# Reshaping a minibinder against a DUF5615 protein

The target was a bacterial DUF5615 domain-containing protein.

Target sequence: MRILLDENVDRRLKRDFTGGHEVVTVAEAGWVGKSNGEFLKLAEREFDVLLSTDKGIPHQQNLSGFDLTVLLLRARSNAYEDLAPLMDEVNAALESVESGTVVRISSDR

Starting binder sequence: QEFREEPVYIRRNGKEYPVLIFTARSRNDGGEIYIELVFSKKPDDEDEEEFKRRAREAFERFVEKVLSQ

Structure prediction before any mutation:
């Protein structure tokens, strides 16, 4: 799958993906500074999955009706050391999620 | 594991759309992981029964993959 990492996700997480996915950051796609509506329409056309944190995607953005799957991570902080432990769940989820699904994965630590 | 299979409606552009929300928990050595899945009914010819069946099957596959460890 082609996976877009949102700007609020530490790019070091690219190395933690398994399963041979193509992982691209927002900076690599050239999309820094786009509004959320523009961003999601572009992402839907070029990617299968968006990985972001809870802060990056407003709930009121209409995520239904897009062919994009959105994974939202919530941990103690957005630091790599706090997000990386969730990547086992992310990699497992990538094997089973449907297009147009929103998945929140939260750690209570 | 906790399941909620009742549709909820969200408002978008003055219209209401049905979604199904499921939650699940997993434990590891670092504590609990919470997962919330939101499935949206497709805007085309999918009826409500097809939506419920698709969402339930997708959630069951997800739980098996993600939470079976």
């Amino acid at each position: 799958m082609r996976i877009l990492l949102d700007e609020n996700v530490d790019r070091r997480l690219k190395r933690d993906f398994t399963g041979g996915h193509e992982v691209v950051t927002v900076a690599e796609a050239g999309w820094v500074g786009k509004s959320n509506g523009e961003f999601l329409k572009l992402a839907e056309r070029e990617f299968d999955v968006l990985l972001s944190t809870d802060k990056g995607i407003p709930h009121q953005q209409n995520l239904s009706g897009f062919d994009l799957t959105v994974l939202l991570l919530r941990a103690r902080s957005n630091a790599y050391e706090d997000l990386a432990p969730l990547m086992d769940e992310v990699n497992a989820a990538l094997e089973s999620v449907e297009s147009g699904t929103v998945v929140r994965i939260s750690s209570d630590r | 594991q906790e399941f909620r299979e009742e549709p909820v409606y969200i408002r978008r552009n003055g219209k209401e759309y049905p979604v199904l929300i499921f939650t699940a928990r997993s434990r590891n050595d670092g504590g609990e992981i919470y997962i919330e899945l939101v499935f949206s009914k497709k805007p085309d010819d999918e009826d409500e029964e097809e939506f419920k069946r698709r969402a339930r099957e997708a959630f069951e596959r997800f739980v098996e993959k993600v939470l079976s460890q």

Every structure and every gain or loss in binding described here was computed, and none was checked by experiment.

## The central strand and its neighboring helix

The first candidate carried the replacements I35Q/A58N/R61N. On the binder's central strand, I35 had only grazed target V103, R104 and I105. On its helix, A58 had rested against target E98, and R61 had formed a salt bridge with that same glutamate.

The candidate came out far behind the starting design in the prediction, so that design remained the incumbent, the best so far. No reliable binding arrangement emerged. Removing the charge pair and making two nonpolar positions polar may both have contributed.

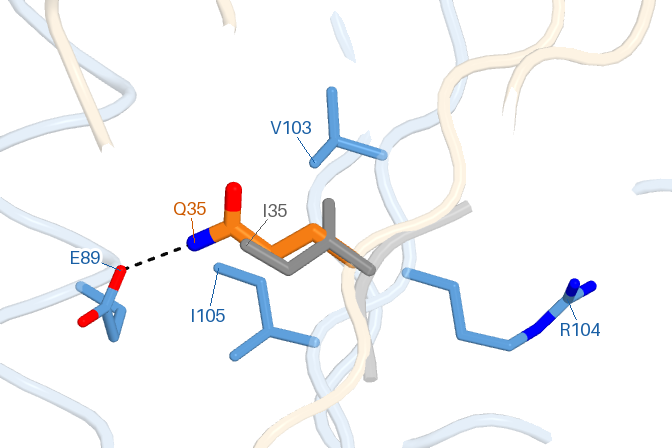
Binder I35Q near target E89, V103, R104 and I105, with the old side chain gray, the new one orange and target residues blue. Each close-up shows one of several predicted models, with close polar atoms joined by dashes; a bond that most other predictions lack is treated as absent in the text.

E36D shortened a binder glutamate that had held target R104 through both backbone hydrogen bonding and a salt bridge. The predicted effect was negative. Aspartate kept both interactions, but contacts shifted elsewhere, and the salt bridge from binder K65 to target E95 disappeared. Reaching R104 with a shorter side chain may have required small, unfavorable adjustments across the interface.

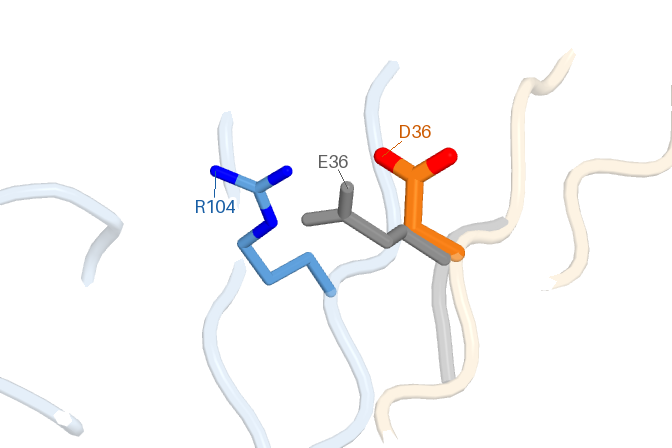
Binder E36D beside target R104.

Next came Y34F/L37Q/S40E/F62G. Binder Y34 had paired its backbone with target S106, L37 had leaned on target V103, and S40 had brushed target S64 and G100. Binder F62 had covered target A93, V97 and V103.

This combination fell far behind in the prediction and could not be placed on the target with confidence. Two hydrophobic neighbors of V103 were removed together, and glycine tends to destabilize helices; either could have contributed.

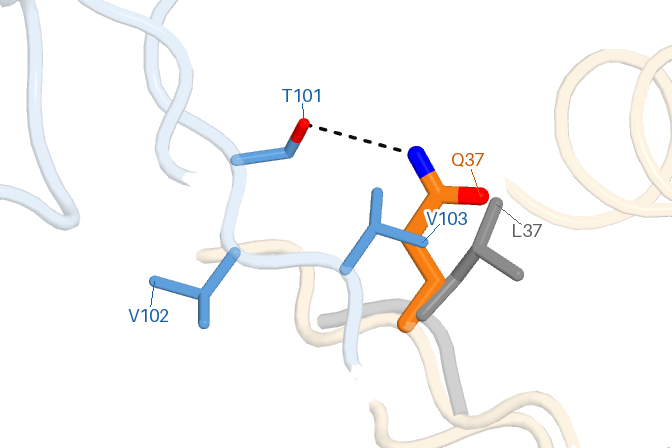
Binder L37Q with target T101, V102 and V103.

L37M changed only the binder leucine that lay against target V103. It came out ahead in the prediction and became the incumbent. Methionine kept that contact and also reached target T101, while binder I33 picked up target R109. A longer, unbranched side chain probably settled more easily along the target strand while keeping the patch nonpolar.

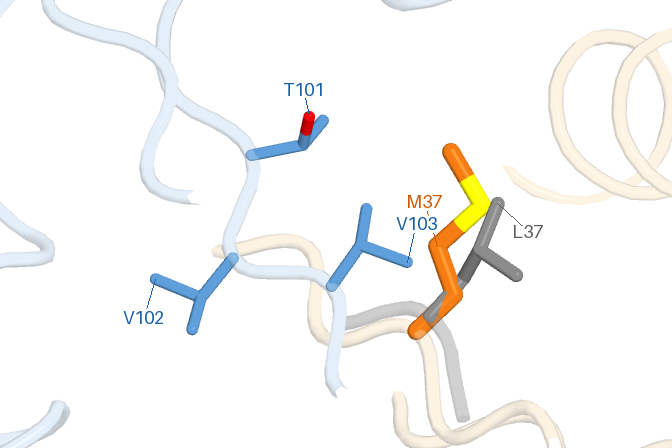
Binder L37M with target T101, V102 and V103.

## The strand ends and the helix face

R12V/G31R/Y34F/F62T was built on the M37 design. Binder R12 had hydrogen-bonded to the backbone of target S64, G31 had skimmed target D108 and R109, and Y34 had paired with target S106. Binder F62 had lain across target A93, S96, V97 and V103.

The predicted effect was positive, and all four replacements were carried forward. R31 formed a salt bridge with target E89 and touched R109, while T62 traded the aromatic packing for a hydrogen bond to S96. F34 preserved the S106 contacts, and V12 only grazed target N62. The new polar interactions plausibly outweighed the losses, although no replacement was tested alone.

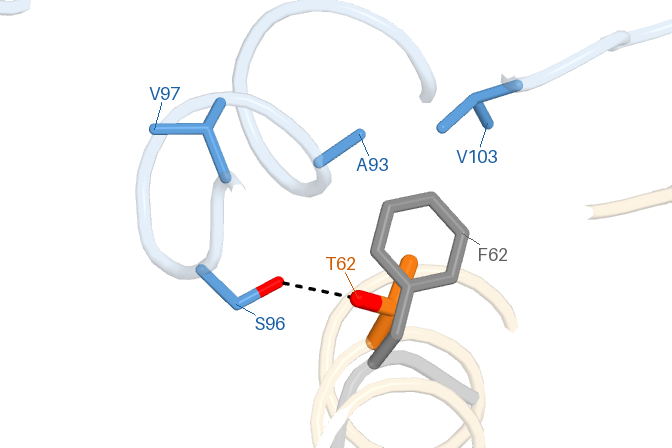
Binder F62T among target A93, S96, V97 and V103.

The following candidate was E32P/S40N/K65L. Binder E32 had made backbone hydrogen bonds with target D108, and S40 had paired with target G100 while touching L63 and S64. Binder K65 had lain along target A92, E95 and S96, forming a salt bridge with E95.

The prediction put it about level with the incumbent, which was retained. The binder shifted, losing those hydrogen bonds and the salt bridges to target E89 and E95. Fresh packing, including binder N28 on target P85 and binder I33 on target L86, may have compensated.

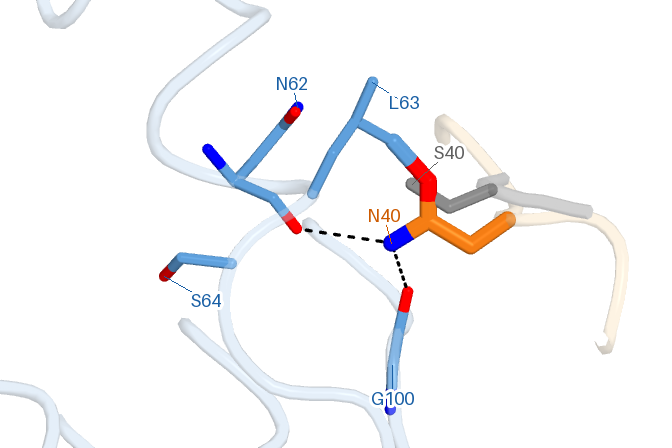
Binder S40N near target N62, L63, S64 and G100.

R31N/F39Y/R54K/K65E altered the binder's side of several salt bridges: R31 had paired with target E89, R54 with target E98, and K65 with target E95. Binder F39 had rested on target T101. The predicted effect was strongly negative, and no dependable complex was obtained. A likely cause was charge, since one positive group was removed and another reversed opposite an acidic surface.

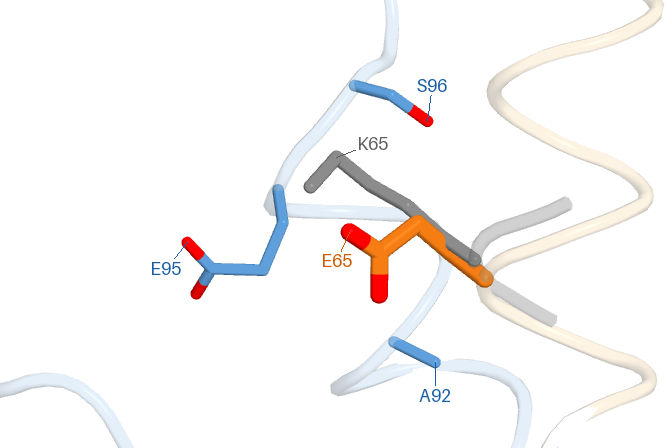
Binder K65E with target A92, E95 and S96.

## Side chains along the paired strands

F34W/E36D/M37A changed the binder residues that had faced target S106, R104 and V103, respectively. It came out behind in the prediction. W34 spread onto target S107 and R109, and D36 formed salt bridges with both R104 and R109. However, A37 scarcely reached V103, and backbone hydrogen bonds from binder G30 and E32 were lost. The extra side-chain contacts apparently did not make up for thinner packing and a loosened strand end.

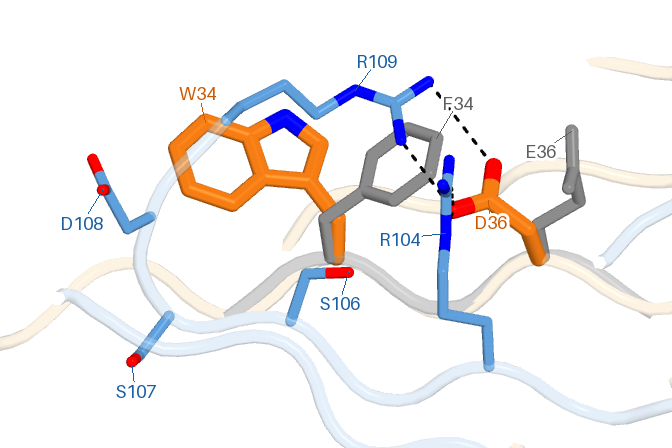
Binder E36D and F34W alongside target R104, S106, S107, D108 and R109.

In D29R/I35L/V38T, the binder's loop residue D29 had lacked a steady partner, I35 had lightly touched target V103 and R104, and V38 had paired its backbone with target V102. This candidate came out ahead in the prediction and took over as the incumbent.

R29 formed a salt bridge with target D88. Nearby, binder N28 gained a hydrogen bond to target E89, and binder R31 gained one to the backbone of target P85. L35 and T38 behaved much like their predecessors. Turning a negative charge positive beside two target acids offered a plausible explanation, though its share was not isolated.

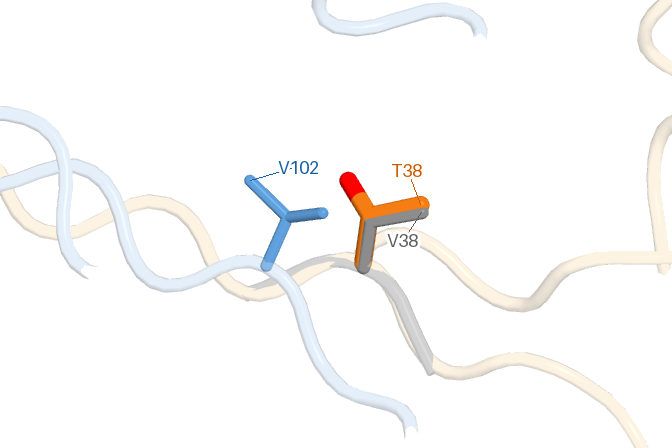
Binder V38T beside target V102.

L35F put an aromatic ring where the binder's leucine had made only glancing contact with target V103, R104 and I105. Its predicted effect was negative. The ring did pack against V103 and I105, but binder Y17 lost target N62, F39 lost target E98, and S40 lost its hydrogen bond to target L63. The added bulk may have improved local contact at the expense of the overall fit.

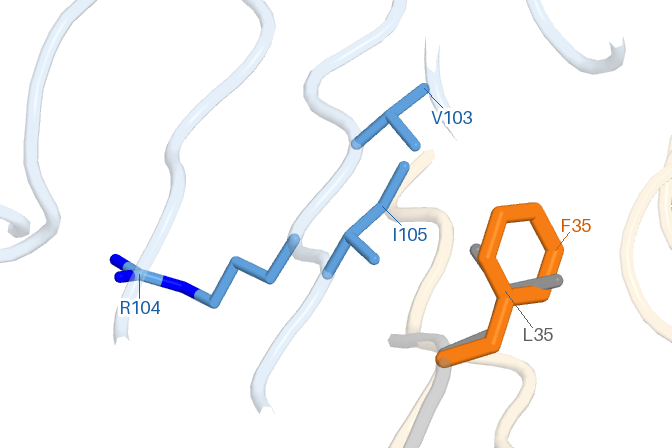
Binder L35F with target V103, R104 and I105.

Another candidate combined E32V/F34M/E36D/K41E. Binder E32, F34 and E36 had paired with target D108, S106 and R104, respectively, while K41 had just reached target S64. The prediction placed it behind the incumbent.

Backbone pairing survived, as did the salt bridge to R104, but M34 no longer packed against S106 and binder M37 lost target T101. The result agreed with the earlier cost of E36D alone, though the other replacements may also have mattered.

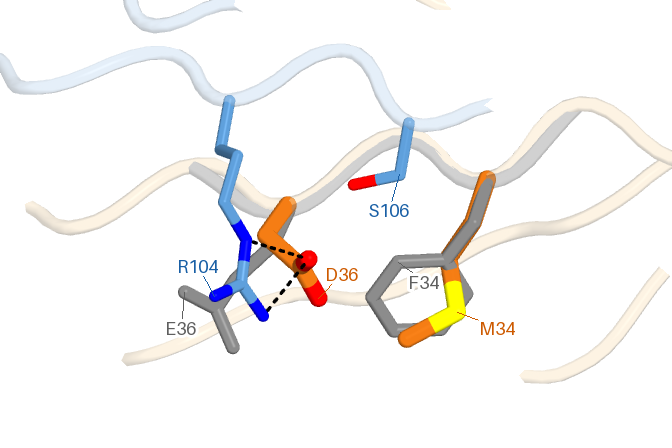
Binder E36D and F34M opposite target R104 and S106.

R31N/M37I/S40L spanned the strand. Binder R31 had engaged target P85 and E89, and M37 had covered target T101 and V103. Binder S40 had nestled against target L63 and S64, hydrogen-bonding to the backbones of L63 and G100.

The predicted effect was large and negative. The binder moved on the target: N31 touched only target R109, I37 kept only V103, and L40 made little contact. Losing polar anchors at both ends of the strand together probably let it slip.

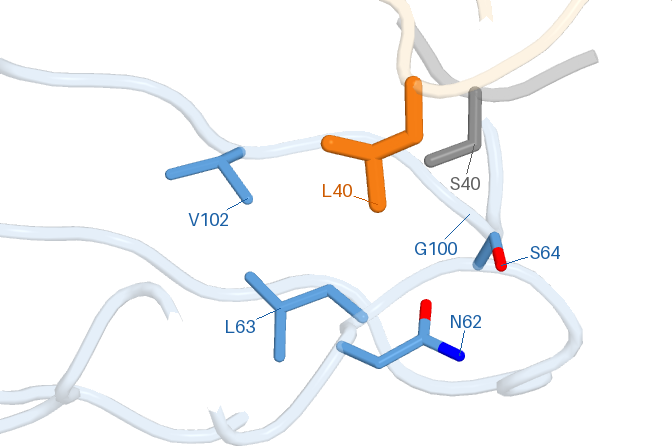
Binder S40L amid target N62, L63, S64, G100 and V102.

## The helix and the flanking loops

V66I added one carbon to a binder helix residue that had fitted against target E89, A92 and A93. The candidate came out behind in the prediction. Isoleucine retained only E89, and binder M37, F39 and S40 each lost a contact farther away. The space against the target helix seemed to suit valine, with little room for anything larger.

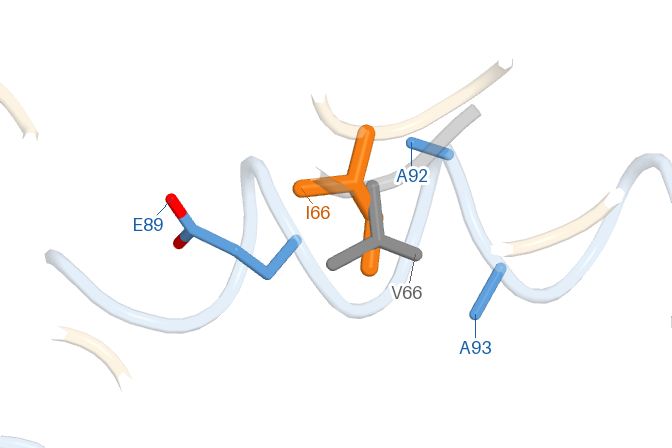
Binder V66I facing target E89, A92 and A93.

Y17R/G30N/E36F/K41R followed. Binder Y17 had rested on target N62, the G30 backbone had hydrogen-bonded to target R109, E36 had formed its salt bridge with target R104, and K41 had grazed target S64. In the prediction, this candidate landed far behind.

N30 and F36 kept their backbone bonds, but phenylalanine could not supply the salt bridge. R17 gave up N62, and R41 found no steady partner. Removing the acid opposite R104 probably contributed, along with the lost tyrosine packing.

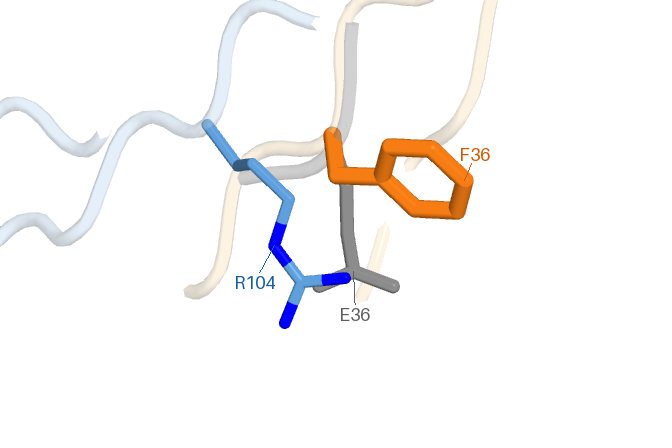
Binder E36F beside target R104.

G30P/E32I/E36F/S40A replaced binder residues whose backbones had hydrogen-bonded to target R109, D108, R104 and G100, respectively. The predicted effect was strongly negative, with no trustworthy arrangement to inspect. Proline may have distorted a loop that relied on glycine's flexibility, while the acid at position 36 and the hydroxyl at position 40 also disappeared.

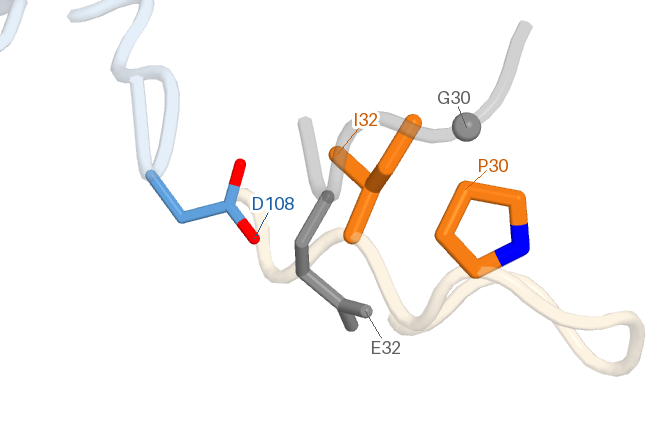
Binder E32I and G30P near target D108, with the candidate laid onto the incumbent's pose.

A58V enlarged the binder alanine that had sat against target E98. It came out behind in the prediction. Valine still touched E98, but binder F39 no longer did, M37 lost target T101, and S40 lost its hydrogen bond to target L63. A branched side chain, also less suited to a helix than alanine, may have nudged the neighboring strand out of place.

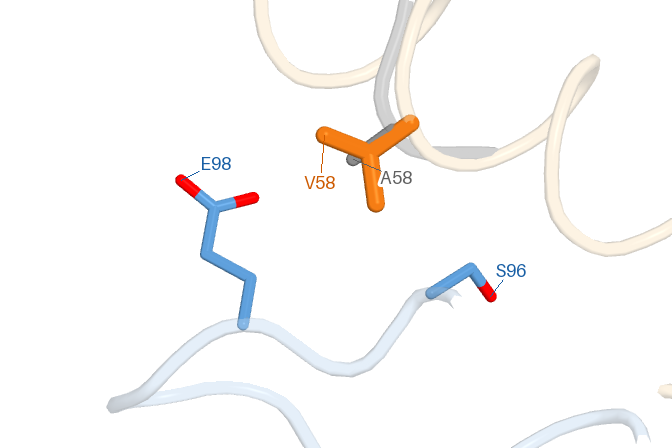
Binder A58V near target S96 and E98.

## The interface as a whole

The best design carried R12V/D29R/G31R/Y34F/I35L/L37M/V38T/F62T and came out far ahead of the starting design in the prediction, with a confidently modelled interface.

Final binder sequence: QEFREEPVYIRVNGKEYPVLIFTARSRNRGREIFLEMTFSKKPDDEDEEEFKRRAREAFERTVEKVLSQ

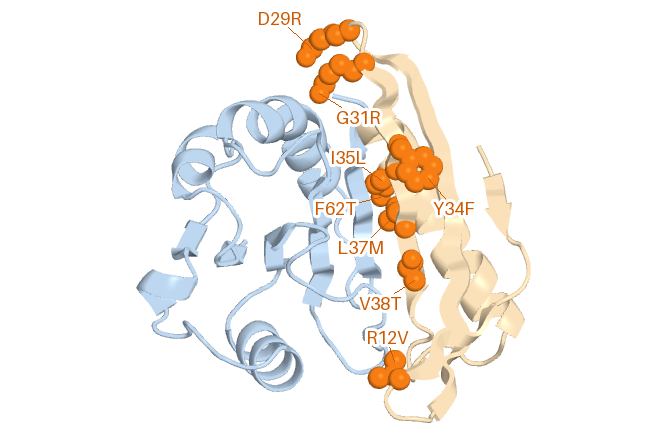
The final complex, with the target pale blue, the binder pale orange and side chains that differ from the start as orange spheres.

The predictions favored a binder strand whose positions 32, 34, 36, 38 and 40 paired through the backbone with target D108, S106, R104, V102 and G100. Along that strand, single replacements supported glutamate at 36 opposite target R104, flexible methionine at 37 over target T101 and V103, and leucine rather than phenylalanine at 35. Serine at 40 and phenylalanine at 34 also fitted, on less direct evidence.

Around the strand, the predictions favored positive side chains facing the target's acids: binder R29 at target D88, R31 at target E89, K65 at target E95, and K42, R54 and R61 at target E98. None of these was tested alone. The binder helix did best with compact A58 and V66, and accommodated threonine at 62 as a partner for target S96.

The changes to avoid, by these predictions, were shortening or removing the acid at binder position 36, adding bulk at 35, 58 or 66, and combinations that stripped away positive charges or hydrophobic cover for target V103.